Interviewer: The target is a bacterial putative Se/S carrier protein-like domain-containing protein.

Its sequence is: MSEYGIVLFDTTQAAIKAEKALDQAGIKTKLIPVPRHISANCGISLRFDVTLIAVVESELAAKGVPVSAVLPLEQT

The starting nanobody, numbered sequentially along the chain, is: QLQLVESGGGLVQAGGSLRLSCTASGSTQLFGWFRQGPGKEREFVAMINSYGGRIYYVDSVKGRFTISRDNAKNTLYLQMNSLKSEDTAVYYCAAQDESDDVPMYWGKGTRVTVSS

Modelled complex:
Amino acid sequence: MSEYGIVLFDTTQAAIKAEKALDQAGIKTKLIPVPRHISANCGISLRFDVTLIAVVESELAAKGVPVSAVLPLEQT
Amino acid sequence: QLQLVESGGGLVQAGGSLRLSCTASGSTQLFGWFRQGPGKEREFVAMINSYGGRIYYVDSVKGRFTISRDNAKNTLYLQMNSLKSEDTAVYYCAAQDESDDVPMYWGKGTRVTVSS
Repeated sequence: MSEYGIVLFDTTQAAIKAEKALDQAGIKTKLIPVPRHISANCGISLRFDVTLIAVVESELAAKGVPVSAVLPLEQT
Repeated sequence: QLQLVESGGGLVQAGGSLRLSCTASGSTQLFGWFRQGPGKEREFVAMINSYGGRIYYVDSVKGRFTISRDNAKNTLYLQMNSLKSEDTAVYYCAAQDESDDVPMYWGKGTRVTVSS
């Protein structure tokens, strides 16, 4: 069972912007490689506590950070 | 290990008000409230950070609930006004401390019942 959520991005720049925005908001995250069960492509994603999906979505939208998806890590 | 203790739950009539408190055993970075209603999954309610005063609410409580914190007492408050029967739930305090650990710490919960 998953205790994590993940943010997917179309660019590395978006991932870095997101990590900075969430850090400034006091939301703990970790930059990780996109897990292979989600995508075979190389890339960077952002892992966070699954209970914070609504908070993460709100903060990234407020800061204008483009995201591809925000979802529970075990769902895909 | 960060410990969180909730208080202030109880029975209240619809339209009434209730204030929840949560005391943390140490410094918190992110501090907030979640709830689990009967037969439902735990859902986010409100959250406040320790540094910039950023405040988040789920849409269903905006304008009715107010979150605040007293950093000197390591205490979080949730003022709940205009209560509705759908607000009936066990309310959990949750926090992230200052460590690099990503997961949240949780309290044991305090029950809020809103009667019609």

Designer: All the structures and binding outcomes here come from computation, and none from measurement.

Interviewer: The first mutant makes two swaps in the binder, R54E and Q96N. What happens?

Designer: Arg54 forms a salt bridge with target Glu59, while Gln96 rests against target Lys28 and hydrogen-bonds to its backbone. The pair is expected to hurt, so the starting design remains the incumbent. No reliable pose emerges. Glu54 may repel the target's glutamate, but the two swaps cannot be judged separately.

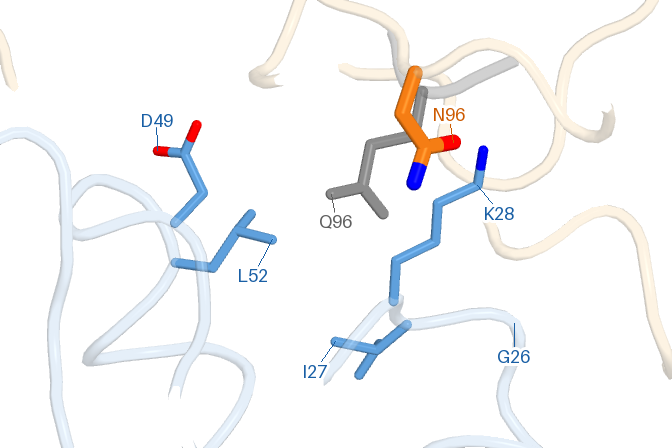
Q96N is overlaid on the starting pose, with the old side chain gray, the new one orange, and target residues including Gly26 and Lys28 blue. Throughout, dashed lines are the polar contacts of just the one model drawn; the text follows the consensus of the predictions, so the two can differ.

Interviewer: What about S99G with V102I?

Designer: Ser99 makes a backbone hydrogen bond to target Lys28, and Val102 lies against target Tyr4, Phe48 and Asp49. Predicted binding is improved, and both swaps carry forward. Gly99 keeps the bond, Ile102 additionally reaches target Thr29 and Lys30, and binder Asp101 gains a backbone bond to Lys28. Isoleucine may fill the space better, or glycine may let the loop settle.

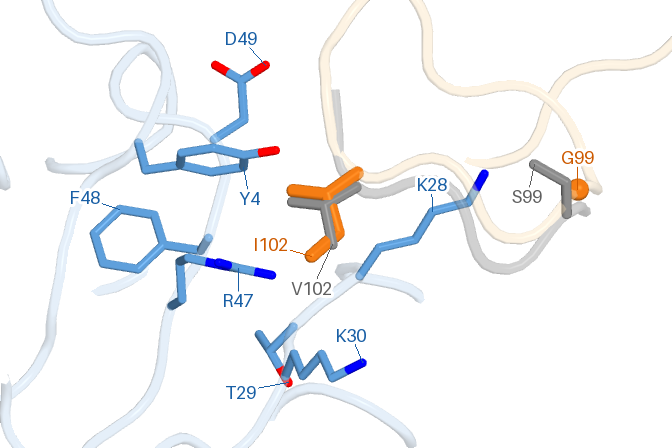
V102I and S99G are shown with target Tyr4, Lys28, Thr29, Lys30 and Phe48.

Interviewer: How does E98D fare?

Designer: Glu98 only grazes target Lys28. The mutant is superior by the score and becomes the incumbent. Asp98 makes just as little contact, but binder Tyr56 gains target Ser58, and binder Arg54 moves away from the like charge of target Lys63. Any benefit of the shorter acid seems indirect.

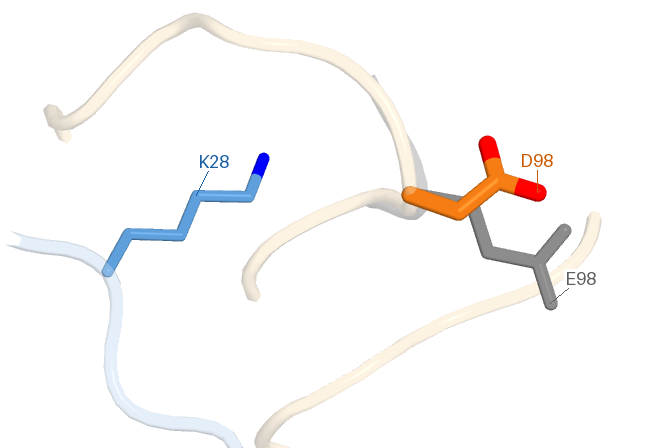
E98D is shown beside target Lys28.

Interviewer: And D97P?

Designer: Asp97 holds target Lys28 through both a backbone hydrogen bond and a salt bridge. The swap is predicted to impair binding severely, and it is dropped. The pose is uncertain, but proline has neither a charge nor a backbone NH, and its ring could distort the loop.

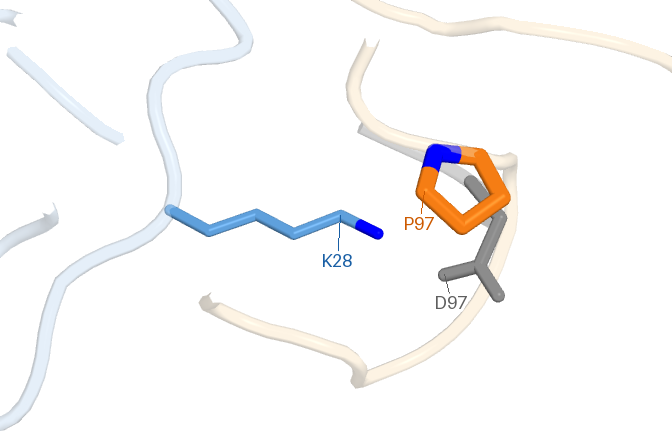
D97P is drawn with target Lys28.

Interviewer: What does D100W do?

Designer: Asp100 scarcely meets target Lys28. Predicted binding is essentially unchanged, so the aspartate stays. Tryptophan also only brushes that lysine, suggesting that this side chain lies mostly outside the interface.

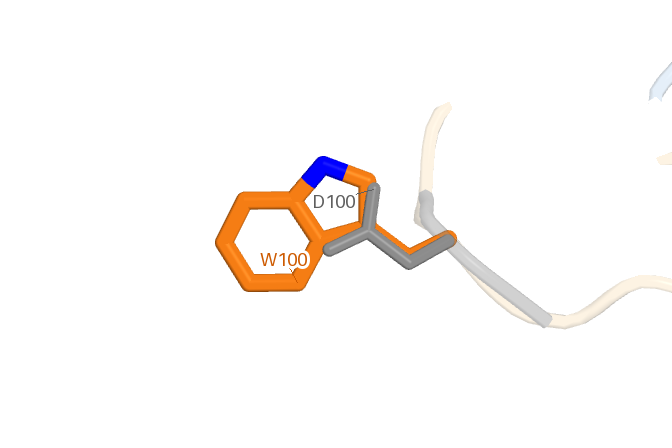
D100W appears with no target residue near enough to draw.

Interviewer: How about D98Q together with M104Y?

Designer: Asp98 skims target Lys28. Met104 sits against target Asp49 and Leu52, with a backbone hydrogen bond to Asp49. This mutant is far inferior by the score, and the incumbent stands. It cannot be placed confidently. Tyrosine may be too bulky where flexible methionine fits, though losing the acid at 98 could also matter.

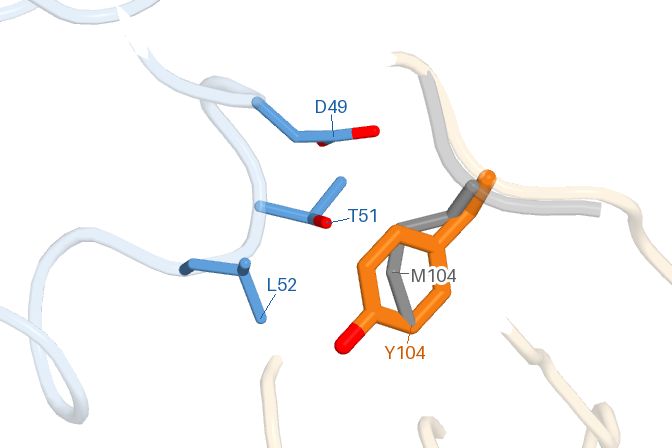
M104Y is shown among target Asp49, Thr51 and Leu52.

Interviewer: What comes of Y51N with Q96Y?

Designer: Tyr51 lightly touches target Asp23 and Gln24, and Gln96 bonds to the backbone of target Lys28. The pair is expected to reduce affinity greatly and is set aside. Asn51 has no steady contact, while Tyr96 keeps the bond and adds target Ile27 and Leu52. However, binder Asn49 loses its hydrogen bond to target Ala25, and binder Leu30 and Tyr56 lose some packing. The new contacts may come at their neighbours' expense.

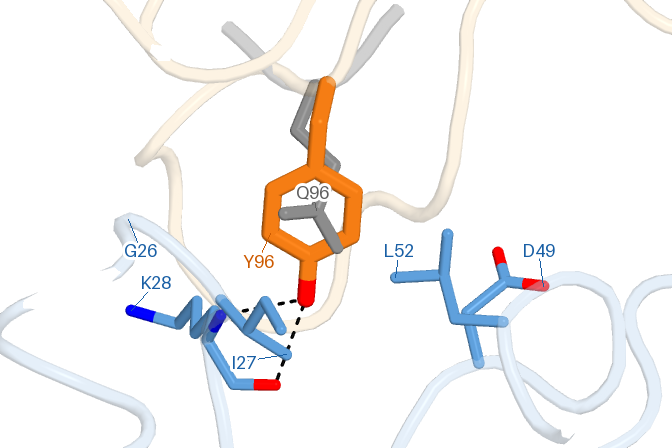
Q96Y is drawn with target Ile27, Lys28 and Leu52.

Interviewer: And D97S combined with D100K?

Designer: Asp97 has its salt bridge and backbone bond to target Lys28, which Asp100 hardly reaches. Predicted binding is sharply reduced, so both aspartates stay. Ser97 keeps only the backbone bond, Lys100 remains peripheral, and binder Asp101 loses its bond to Lys28. Removing two acids and adding a base probably suits that lysine poorly.

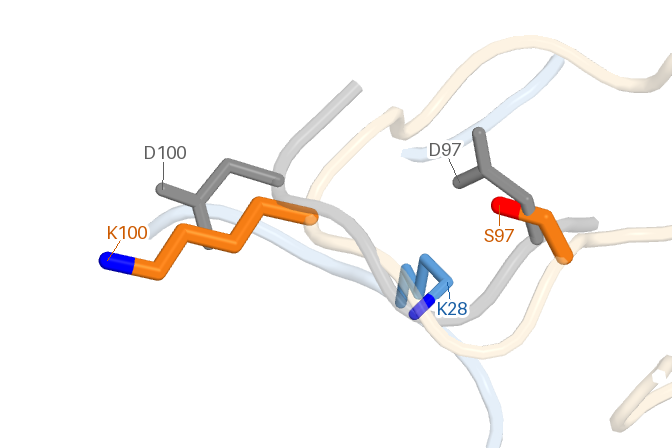
D97S and D100K are shown near target Lys28.

Interviewer: What is the prediction for G99W?

Designer: Gly99 bonds through its backbone to target Lys28. The swap is expected to hurt and is not kept. Trp99 loses that bond, as does binder Asp101, and binder Arg54 again approaches target Lys63. Serine and glycine both support the bond at 99, so the loop seems to need something small there.

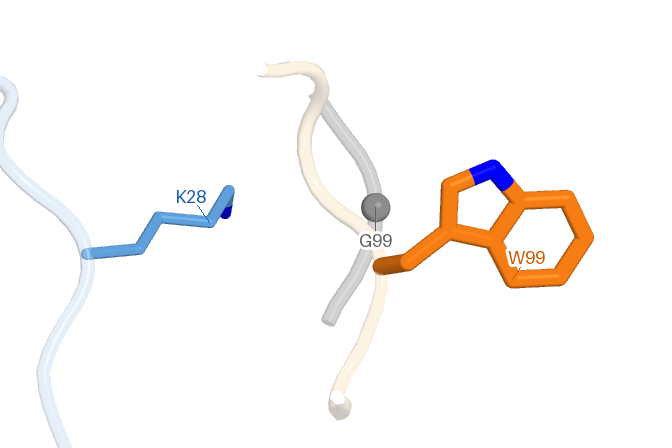
G99W appears beside target Lys28.

Interviewer: How do Q29Y and D100S fare together?

Designer: Gln29 brushes target Gly26 and Lys28, and Asp100 brushes Lys28 too. The mutant is inferior by the score, leaving the incumbent in place. Tyr29 now leans on Lys28 and Ser100 stays marginal, while binder Leu30 loses target Gly26 and binder Arg54 nears target Lys63. Those shifts, or the lost negative charge, may outweigh the added packing.

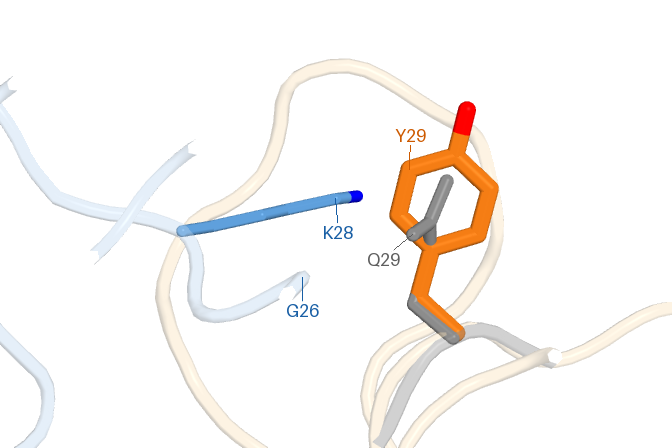
Q29Y is shown with target Gly26 and Lys28.

Interviewer: What about P103R?

Designer: Pro103 makes only glancing contact with target Glu3, Tyr4 and Asp49. The swap is expected to enhance affinity and joins the incumbent. Arg103 forms a salt bridge with Glu3 and lies against Tyr4, while binder Ile102 trades target Asp49 for Lys28 and Arg47. A longer side chain apparently reaches surface that proline leaves unused.

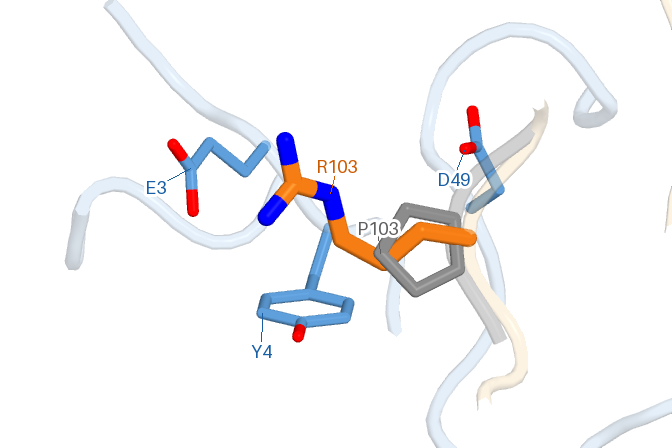
P103R is drawn with target Glu3, Tyr4 and Asp49.

Interviewer: And Q96N paired with R103L?

Designer: Gln96 bonds to the backbone of target Lys28, and Arg103 engages target Glu3 and Tyr4. The pair is predicted to improve binding, and both carry forward. Asn96 bonds instead to the backbone of target Gly26, still touching Lys28. Leu103 covers target Glu3, Tyr4 and Asp49, so the salt bridge appears dispensable. Some packing elsewhere shifts or disappears, and neither swap can take sole credit.

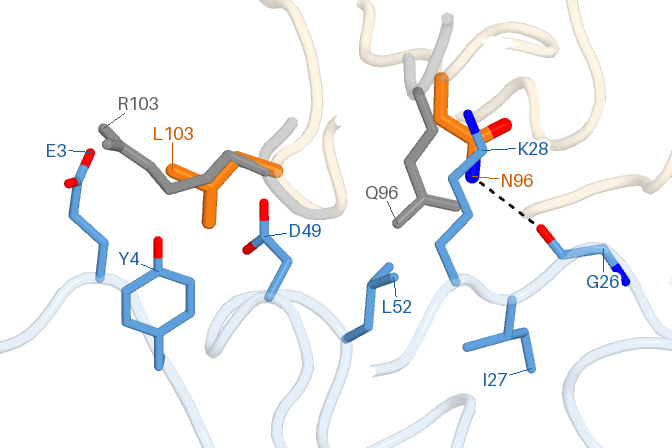
R103L and Q96N are shown with target Glu3, Tyr4, Gly26, Lys28 and Asp49.

Interviewer: What does R54Y do?

Designer: Arg54 pairs with target Glu59 but, in this incumbent, also sits near positive target Lys63. Predicted binding is reduced, so arginine stays. Tyr54 rests against target Ala25 and Glu59, and binder Phe44 loses target Ala54. The salt bridge seems worth more than relief from the nearby like charge.

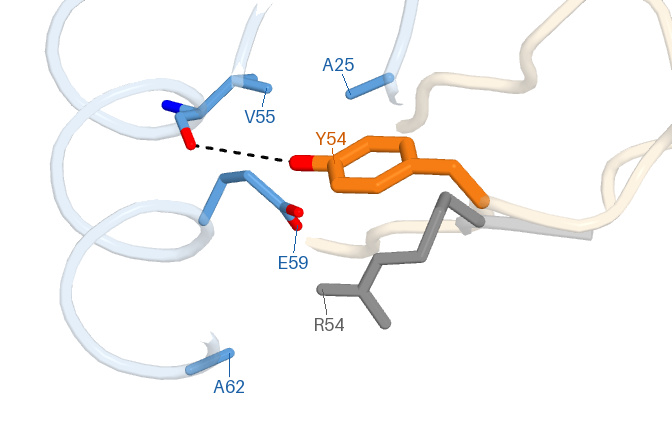
R54Y appears among target Ala25, Val55, Glu59 and Ala62.

Interviewer: How about L103W with M104D?

Designer: Leu103 covers target Glu3, Tyr4 and Asp49, while Met104 meets target Asp49 and Leu52. The combination is expected to hurt badly and is discarded. There is no dependable pose to inspect. Asp104 would put an acid beside Asp49 and remove hydrophobic contact, and tryptophan may add crowding.

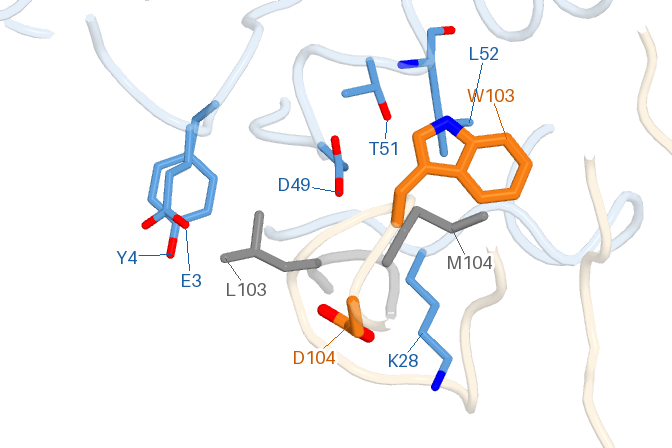
L103W and M104D are overlaid on the incumbent's pose near target Glu3, Tyr4, Asp49 and Leu52.

Interviewer: And N49Q with L103Y?

Designer: Binder Asn49 touches target Ala25 and hydrogen-bonds to its backbone, and Leu103 occupies the patch around target Tyr4. The mutant is far inferior by the score, so neither swap stays. Its placement is unresolved. A longer amide could miss the bond, or the aromatic ring could fit poorly.

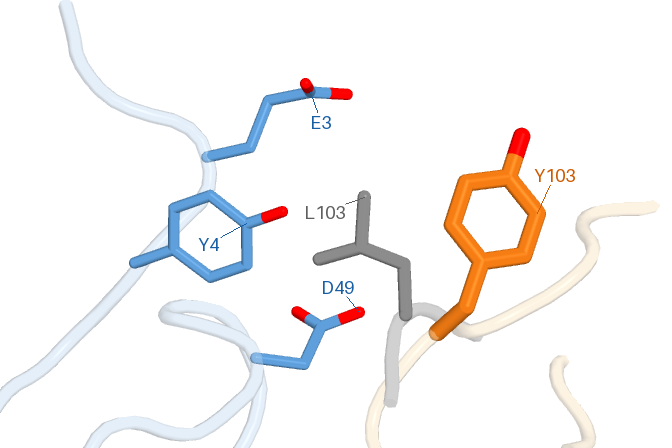
L103Y is overlaid on the incumbent's pose beside target Glu3, Tyr4 and Asp49.

Interviewer: What happens with N49W and I102N?

Designer: Asn49 holds target Ala25, and Ile102 nestles among target Tyr4, Lys28, Thr29, Arg47 and Phe48. Predicted binding is greatly reduced, and the incumbent holds. Again no trustworthy pose results. A small polar residue probably replaces isoleucine's broad packing poorly, but the tryptophan could also be responsible.

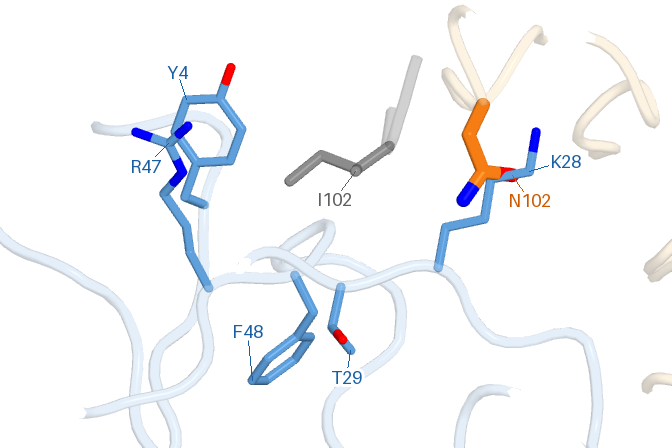
I102N is overlaid on the incumbent's pose among target Tyr4, Lys28, Thr29, Arg47 and Phe48.

Interviewer: What about N49W alone?

Designer: Asn49 starts with the same contact and bond to target Ala25. Even alone, the swap is predicted to impair binding severely, and it is rejected. Trp49 still bonds to that backbone but leans on target Val55, while binder Leu30 loses target Ile27 and binder Phe44 loses target Ala54. The bulk likely disturbs the surrounding fit. The separate effect of I102N remains unknown.

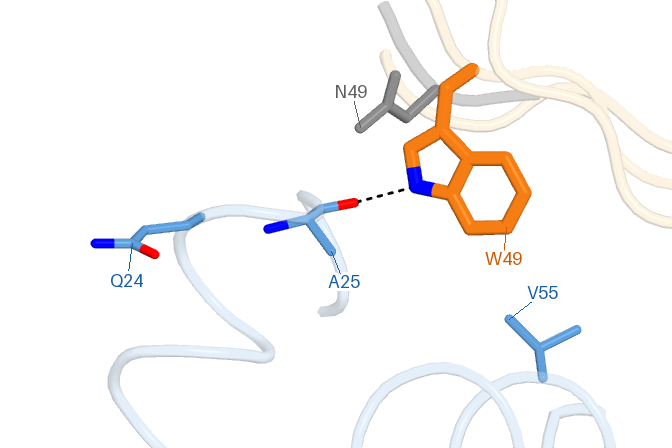
N49W is shown with target Gln24, Ala25 and Val55.

Interviewer: How does N96H compare?

Designer: Asn96 bonds to the backbone of target Gly26 and touches target Lys28. The two designs are about level by the score, so asparagine stays. His96 loses the bond but lies against target Ile27 and Lys28, and binder Leu30 and Arg54 regain target Leu52 and Ala25, respectively. Packing may offset the missing bond.

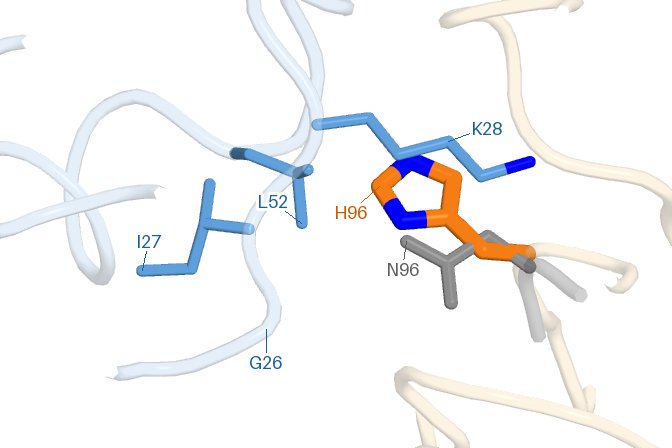
N96H is drawn with target Gly26, Ile27, Lys28 and Leu52.

Interviewer: And L30W?

Designer: Leu30 rests on target Gly26 and Ile27. The swap is expected to reduce affinity, so leucine is retained. Trp30 bonds to the backbone of target Ala25 and contacts target Ile27, Val55 and Glu59. Meanwhile, binder Phe44 loses Val55 and binder Asn96 loses its packing against target Lys28. The large ring may compete with its neighbours for the same surface.

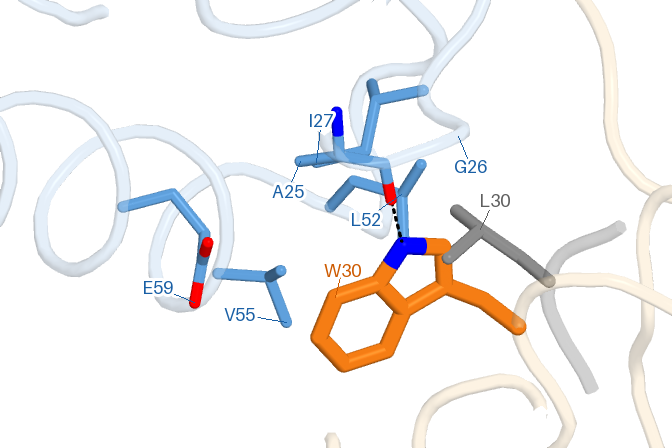
L30W appears with target Ala25, Ile27, Val55 and Glu59.

Interviewer: Which design comes out best overall?

Designer: The incumbent carrying Q96N, E98D, S99G, V102I and P103L, with the leucine arriving by way of arginine. It is far superior to the start by the score, and its interface is predicted with confidence.

Its sequence is: QLQLVESGGGLVQAGGSLRLSCTASGSTQLFGWFRQGPGKEREFVAMINSYGGRIYYVDSVKGRFTISRDNAKNTLYLQMNSLKSEDTAVYYCAANDDGDDILMYWGKGTRVTVSS

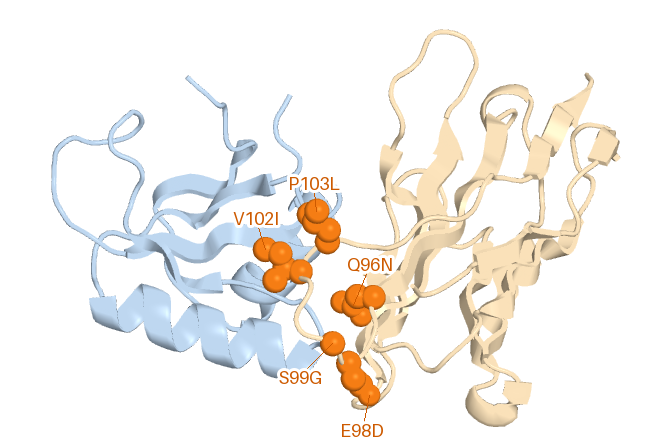
The final complex shows the target in pale blue and the binder in pale orange, with side chains that differ from the start as orange spheres.

Interviewer: What does this target want from a binder?

Designer: The predictions favor an acidic binder loop that holds target Lys28 through backbone hydrogen bonds, with Asp97 supplying a salt bridge, aspartate at 98 and a small residue at 99. Position 96 accepts asparagine or histidine, and 100 tolerates tryptophan without gain. They also favor hydrophobic, nonaromatic side chains at 102 to 104, here isoleucine, leucine and methionine, across target Tyr4, Phe48, Asp49 and Leu52. That evidence comes mostly from paired swaps, and arginine also outranks proline at 103.

Along the target's helices and adjoining loop, the favored binder has Leu30 against target Ile27, compact Asn49 bonding to target Ala25, and Arg54 pairing with target Glu59. Binder Phe34 and Trp106 cover target Thr51, and binder Phe44 and Tyr56 cover target Val55, though no swap tests those four. The predictions argue against proline at 97, stripping negative charge from around target Lys28, giving up the salt bridge at 54, and tryptophan at 30, 49 or 99, where extra bulk appears to cost neighbouring contacts.